# Recognizing a DC1 domain with a helical minibinder

The site on this DC1 domain-containing protein from Pentapetalae posed a mixed chemical problem. Its loops and short stretches of strand placed acidic side chains and exposed backbone beside aromatic rings, cysteines and a proline. A binder had to cover the nonpolar surface while satisfying the polar groups it buried.

Target sequence: MQKHFSHHHGLVPVDVKAEDEMLCSGCELSLSGSAFACPHSDYRCKFYLHESCFRLPREIQHESHPEHPLKLLSFAPYDESAFTCTVCPRSGNAFVHNCSICQFDLHVE

Starting binder, 64 residues: NILALIPENNTEARDAIREFQEKLRKGEVTPRFAHRLKKRLAENLSASEYVAVMAAVHALIRQQ

The two are predicted to dock like this:
């Protein structure tokens, strides 16, 4: 069981079947195969992460915003927790690379 | 000139940029305003227009 900043329960490695049609709780894209999940599903805790999303660094440098590092947040720092990506017109409701100094938001994909 | 990137008949996107320029002049580009601006632009611009406009907007914001 491994702690992750994005979820208050520990996560365990699982294998997710494609027929389950799960979505990653980080990038919000479809998820199957190797993943990390909350083991409390019997209490309706549905939290799944791609292995790649689980291993995302907490801070990155990105060429689209080289002036400041971007911090990985589990949801955007706005009223509805949603964000619009600064470099493309996609929106998201979960993981975001954020610079609060410049209000720069980048989706994790 | 950001407005040159937006068709003249796209009054919603052009109005959003005029509001941004006024907020920028006053030093009032808050996180909440920037969030609303991006959403408003994404809803009213094509993808290629959004990319070009936001590159210019972001360049001005980071000069603050």
């Amino acid at each position: 069981m491994q702690k992750h900043f994005s979820h208050h329960h520990g996560l365990v490695p699982v294998d997710v079947k494609a027929e389950d049609e799960m979505l990653c709780s980080g990038c919000e894209l479809s998820l199957s195969g190797s993943a990390f999940a909350c083991p409390h599903s019997d209490y309706r805790c549905k939290f799944y992460l791609h292995e790649s999303c689980f291993r995302l660094p907490r801070e990155i440098q990105h060429e689209s915003h080289p002036e400041h590092p971007l911090k990985l947040l589990s949801f955007a720092p706005y009223d509805e927790s949603a964000f619009t990506c600064t470099v493309c017109p996609r929106s998201g409701n979960a993981f975001v690379h954020n610079c609060s100094i410049c209000q720069f938001d980048l989706h994790v994909e | 000139n950001i407005l040159a990137l937006i068709p003249e008949n796209n009054t919603e996107a052009r109005d959003a940029i005029r509001e941004f320029q006024e907020k920028l002049r006053k030093g009032e580009v808050t996180p909440r305003f920037a969030h609303r601006l991006k959403k408003r632009l994404a809803e009213n611009l094509s993808a290629s227009e959004y990319v070009a406009v936001m590159a210019a907007v972001h360049a001005l914001i980071r000069q603050q």

The binder's second helix lay against target residues that included Y78, D79, E80, T84, Q103 and D105, while its third met H65, E67, P89, C102 and F104. All structures and binding effects here were computed and would need checking by experiment. Each mutant was made from the best design so far, the incumbent, and compared with it. Substitutions always refer to the binder.

## H58Q

The predicted effect of H58Q on binding was about neutral. In helix 3, histidine had hydrogen-bonded to target H65 and rested against both it and F104. Glutamine gave up H65, kept F104 and reached T86, apparently an even exchange. The starting design remained the incumbent.

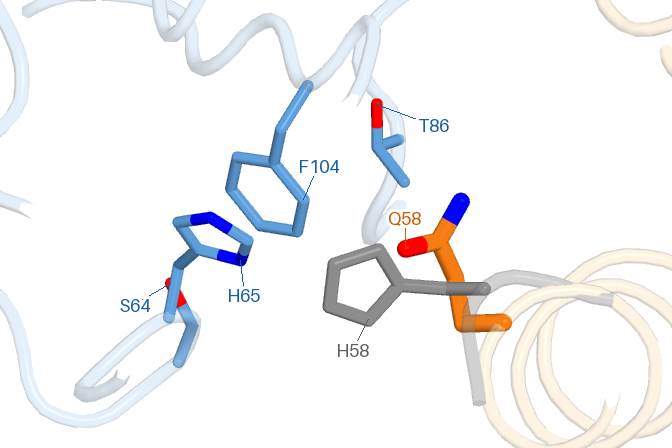
H58Q, with the old side chain in gray, the new in orange, and target H65, T86 and F104 in blue. Throughout, dashed lines are the polar contacts of just the one model drawn; the text follows the consensus of the predictions, so the two can differ.

## H35N

Relative to the incumbent, H35N seemed to favor the modelled complex, and it was kept. This helix 2 position stayed against target Y78 but traded a hydrogen bond with E80 for one with the backbone of A82. The compact amide may have fitted the loop better, even though binder K38 lost its bond to the Q103 backbone.

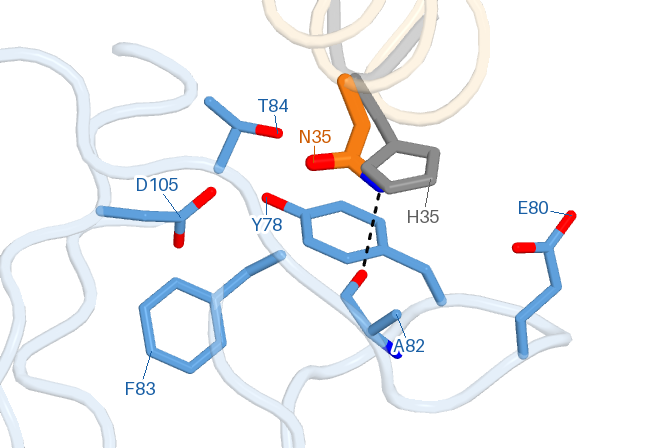
H35N beside target Y78, E80 and A82.

## K38R and R62K

K38R with R62K signalled a possible gain in predicted affinity, and both were carried forward. In helix 2, arginine kept the salt bridge to target D105 and the bond to the T84 backbone, replacing a hydrogen bond to T86 with one to the Q103 backbone. Its guanidinium group can serve several acceptors at once. In helix 3, lysine preserved the E67 salt bridge and added contact with H65, while binder H58 reached C102. Neither substitution could be credited alone.

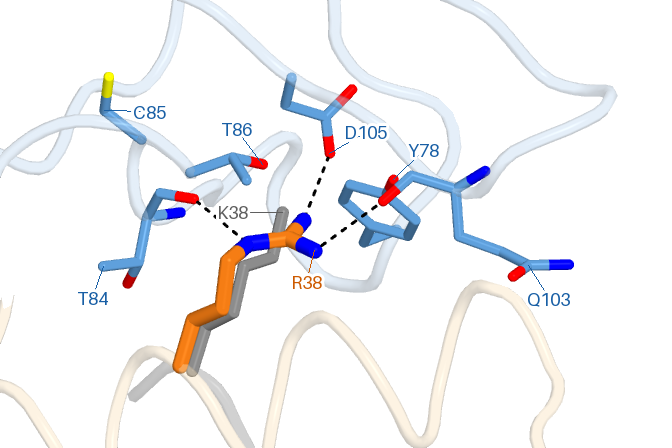
K38R among target T84, T86, Q103 and D105.

## K62H

K62H was predicted to be unfavorable and was set aside. Histidine still touched target E67 but lost the salt bridge and the contact with H65, and binder H58 shifted from C102 toward H65. A shorter, mostly neutral side chain was probably a poorer partner for the carboxylate.

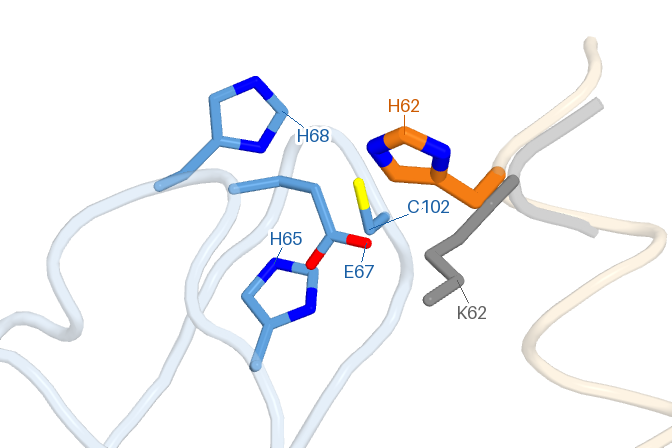
K62H near target H65 and E67.

## P31Q and Y50G

Together, P31Q and Y50G strongly disfavored complex formation in the model. Proline in helix 2 had leaned on target Q103, while tyrosine in helix 3 had covered C88 and P89 and hydrogen-bonded to the C85 backbone. The rejected mutant could not be placed reliably. Removal of the ring was a plausible cause, but the pairing left that unproven.

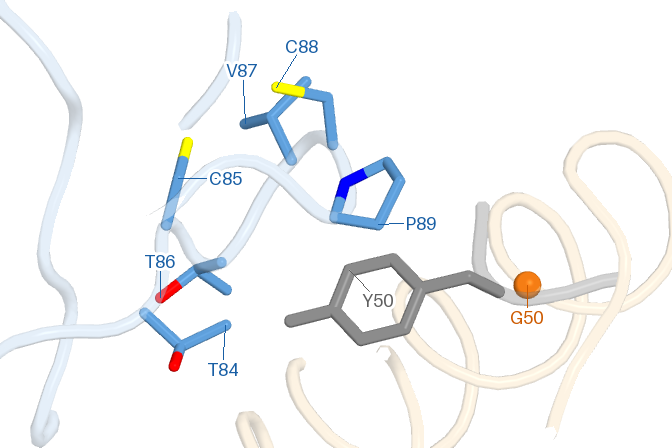
Y50G, laid onto the earlier design's pose, near target C85, C88 and P89.

## H58L

H58L raised the prospect of a large loss in predicted affinity and was dropped. Histidine's bond to target H65 and its contacts with C102 and F104 gave way to no dependable binding mode. Glutamine had earlier forfeited the H65 bond without penalty, so leucine's branched shape or lack of any polar group seemed the likelier problem.

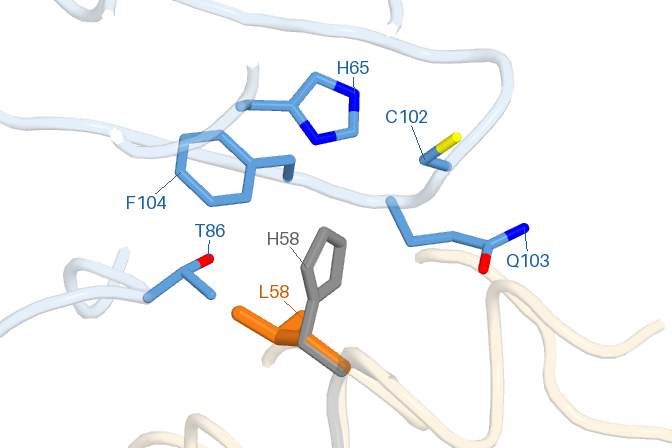
H58L, laid onto the earlier design's pose, near target H65, C102 and F104.

## P31H and H58F

The computed verdict on P31H with H58F was strongly unfavorable, and the incumbent stood. One substitution put a larger ring where proline met target Q103, and the other put a nonpolar ring beside H65. Either might have disrupted the fit, and no trustworthy pose emerged to distinguish them.

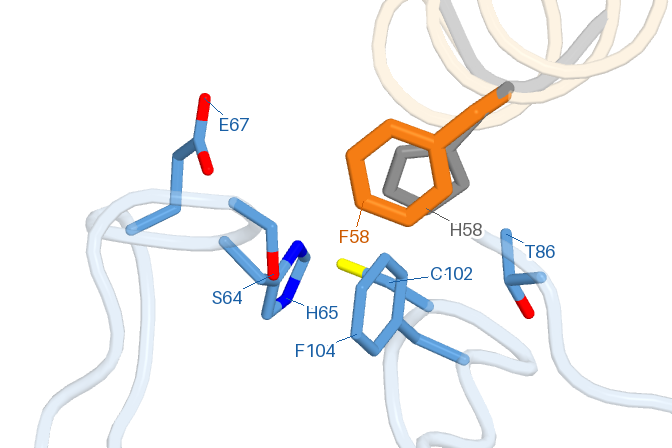
H58F, laid onto the earlier design's pose, near target H65, C102 and F104.

## R38I

Against the incumbent, R38I appeared to disfavor the modelled complex heavily, and it was discarded. Arginine had linked target D105 with the backbones of T84 and Q103. The mutant had no convincing placement, presumably because isoleucine lacked the reach, charge and donors for that network.

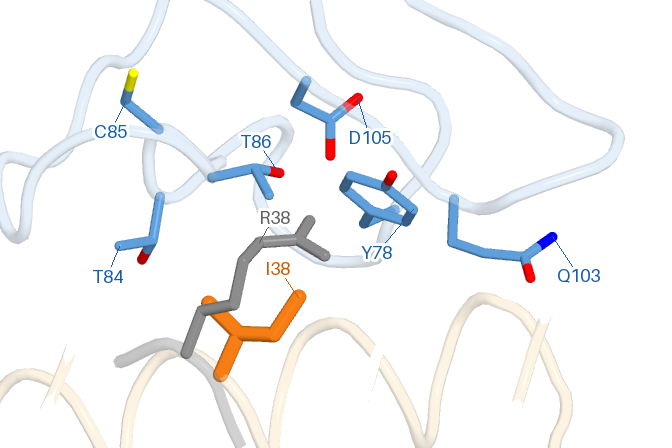
R38I near target T84, Q103 and D105.

## R32N

R32N pointed to a possible gain in computed affinity and joined the incumbent. Arginine in helix 2 had formed a salt bridge with target D79. Asparagine instead nestled against D79 and hydrogen-bonded to both its side chain and backbone, while binder P31 gained contact with Y78. Close, directional bonds may have been worth more than an exposed charge pair.

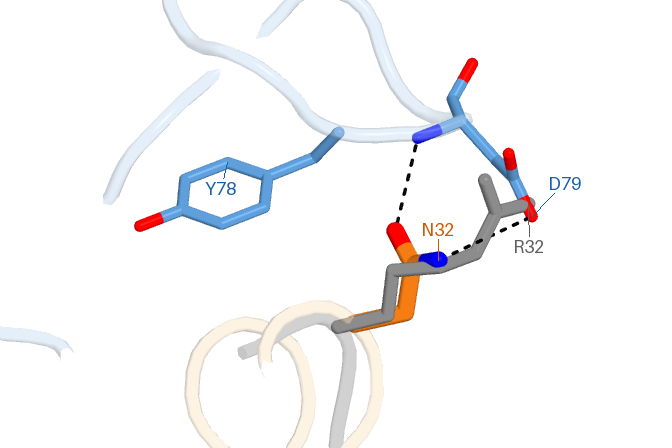
R32N beside target Y78 and D79.

## N35F

The prediction for N35F was strongly unfavorable, so asparagine stayed. Phenylalanine touched more of the target loop, spanning Y78, E80, A82 and F83, but surrendered the amide's bonds to the A82 and T84 backbone. Binder N32 also lost part of its hold on D79. Extra nonpolar contact apparently could not repay the missing hydrogen bonds.

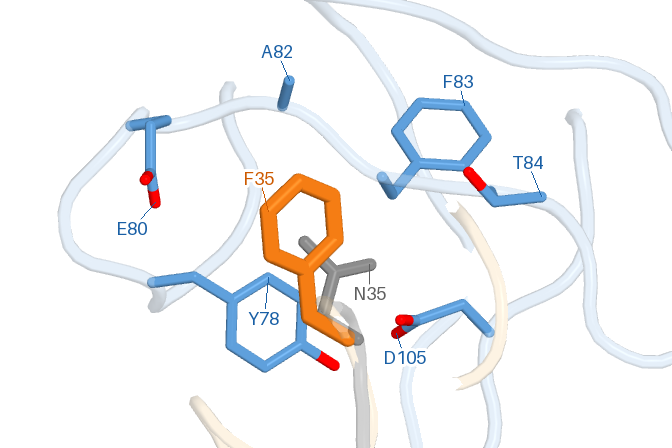
N35F among target Y78, E80, A82, F83 and T84.

## N32A and R36P

Compared with the incumbent, N32A with R36P seemed to weaken predicted binding greatly, and neither was kept. Alanine lost the bonds to target D79, and proline lost arginine's glancing contact with E80. Binder P31 also left Y78, and A47 left P89. Proline lacks the backbone NH that a helix needs, so distortion of helix 2 may have contributed.

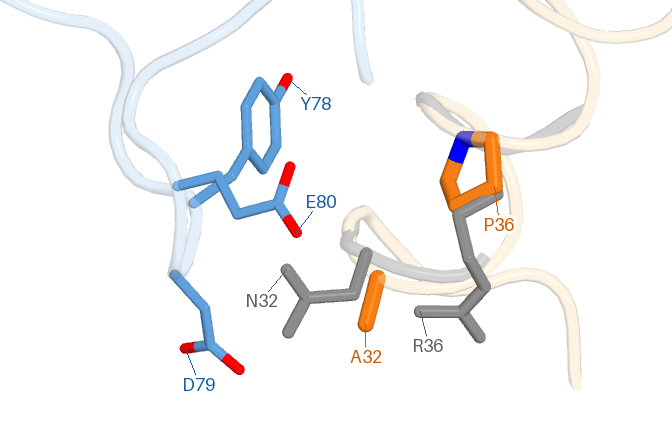
N32A and R36P near target Y78, D79 and E80.

## A34N

A34N registered as probably making little difference to predicted affinity and was not adopted. In helix 2, alanine's nonpolar contact with target Q103 became a hydrogen bond. That bond may merely have repaid the cost of taking two amides out of water.

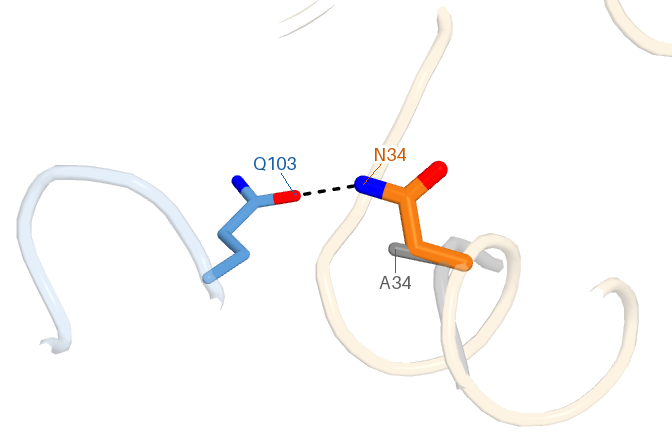
A34N beside target Q103.

## Y50M

Y50M was computed to be highly unfavorable and was rejected. Tyrosine had offered a flat face to target C88 and P89 and a hydrogen bond to the C85 backbone, whereas the mutant found no reliable orientation. Hydrophobicity alone seemed insufficient, although the roles of ring and hydroxyl were not separated.

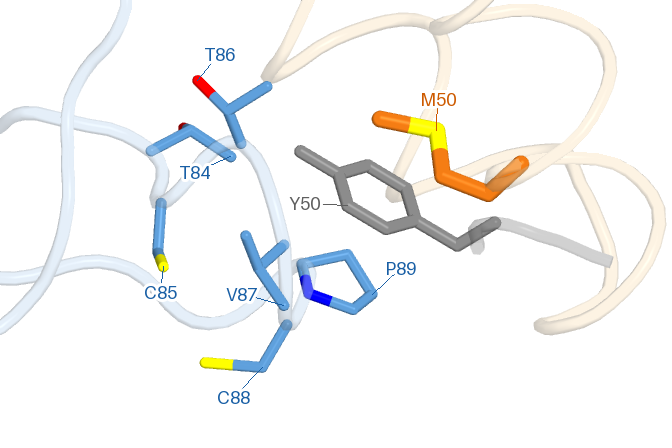
Y50M near target C85, C88 and P89.

## N32A

On its own, N32A appeared to disfavor the modelled complex, and the incumbent held. Alanine abandoned target D79 and only grazed Y78, which binder P31 no longer contacted. This supported a role for the amide, and the milder penalty suggested that R36P had added damage in the earlier pair.

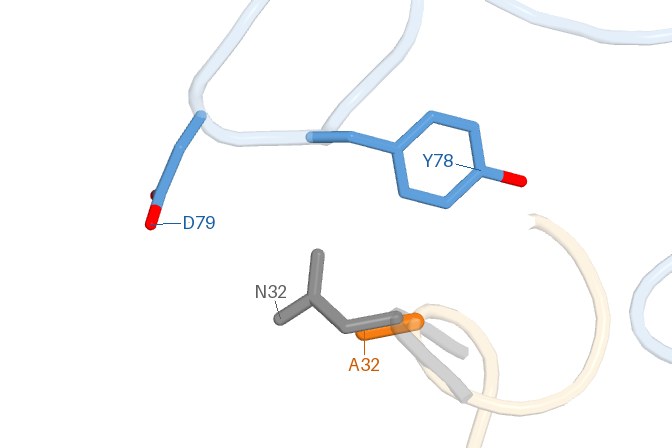
N32A near target Y78 and D79.

## N32D and R38V

N32D with R38V carried a warning of sharply reduced predicted affinity and went no further. No credible complex was obtained. Aspartate would have set a negative charge against target D79, while valine removed the partner of D105 and of the T84 and Q103 backbones. Either could have been responsible.

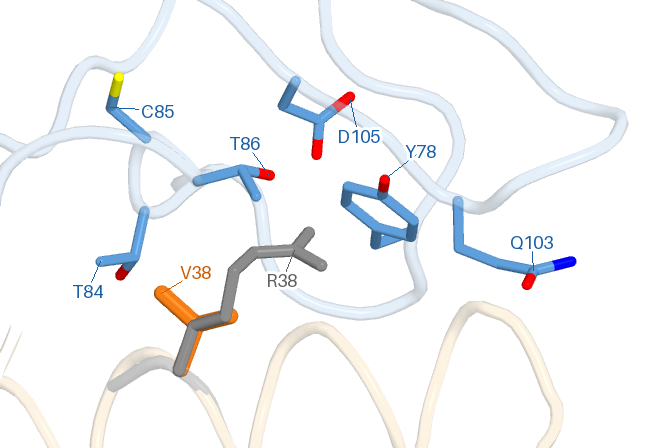
R38V, laid onto the earlier design's pose, near target T84, Q103 and D105.

## P31G and H58Q

P31G with H58Q was predicted to be strongly favorable, and both were retained. Glycine exchanged proline's contacts with target Y78 and Q103 for a hydrogen bond from its own backbone to Q103. Glutamine stayed against T86 and F104 and bonded to the C102 backbone instead of H65. Elsewhere, binder N32 met Y78, R38 settled against D105, and K39 formed a salt bridge with E80.

Removing the proline ring may have let helix 2 seat more closely. H58Q had been neutral alone, but in a different background, so the gain could not be assigned to glycine alone.

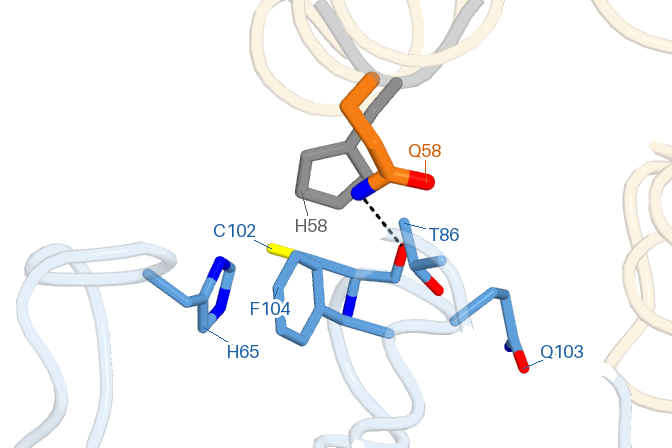
H58Q among target H65, T86, C102 and F104.

## What the target asked of a binder

The last mutant was the best overall. It combined P31G, R32N, H35N, K38R, H58Q and R62K, had a confidently modelled interface, and was predicted to bind far better than the starting design.

Final binder: NILALIPENNTEARDAIREFQEKLRKGEVTGNFANRLRKRLAENLSASEYVAVMAAVQALIKQQ

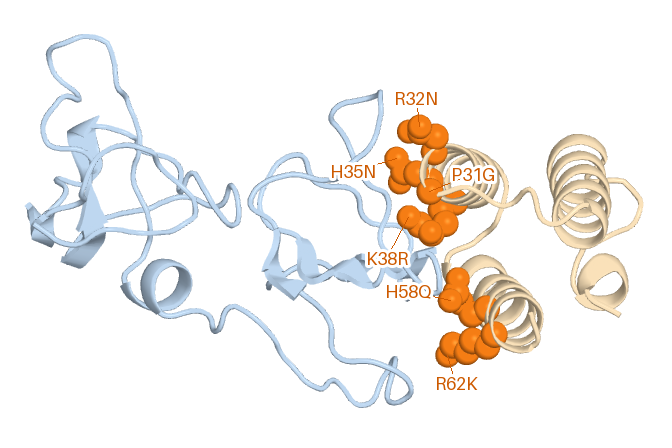
The final complex, with the target in pale blue, the binder in pale orange and the side chains that differ from the start as orange spheres.

The predictions favored polar groups matched to the target's backbone as well as its acids. On binder helix 2, that meant asparagine at 32 for target D79, asparagine at 35 for the A82 and T84 backbone, and a long cation at 38 for D105. On helix 3, they favored tyrosine at 50 over target C88 and P89, and a cation at 62 for E67. Binder position 58 accepted histidine or glutamine, the latter doing best alongside glycine at 31, while position 34 took alanine or asparagine about equally.

The models argued against nonpolar replacements at 32, 35, 38 and 58, against giving up the tyrosine at 50 or the charge at 62, and, less directly, against proline in the middle of helix 2.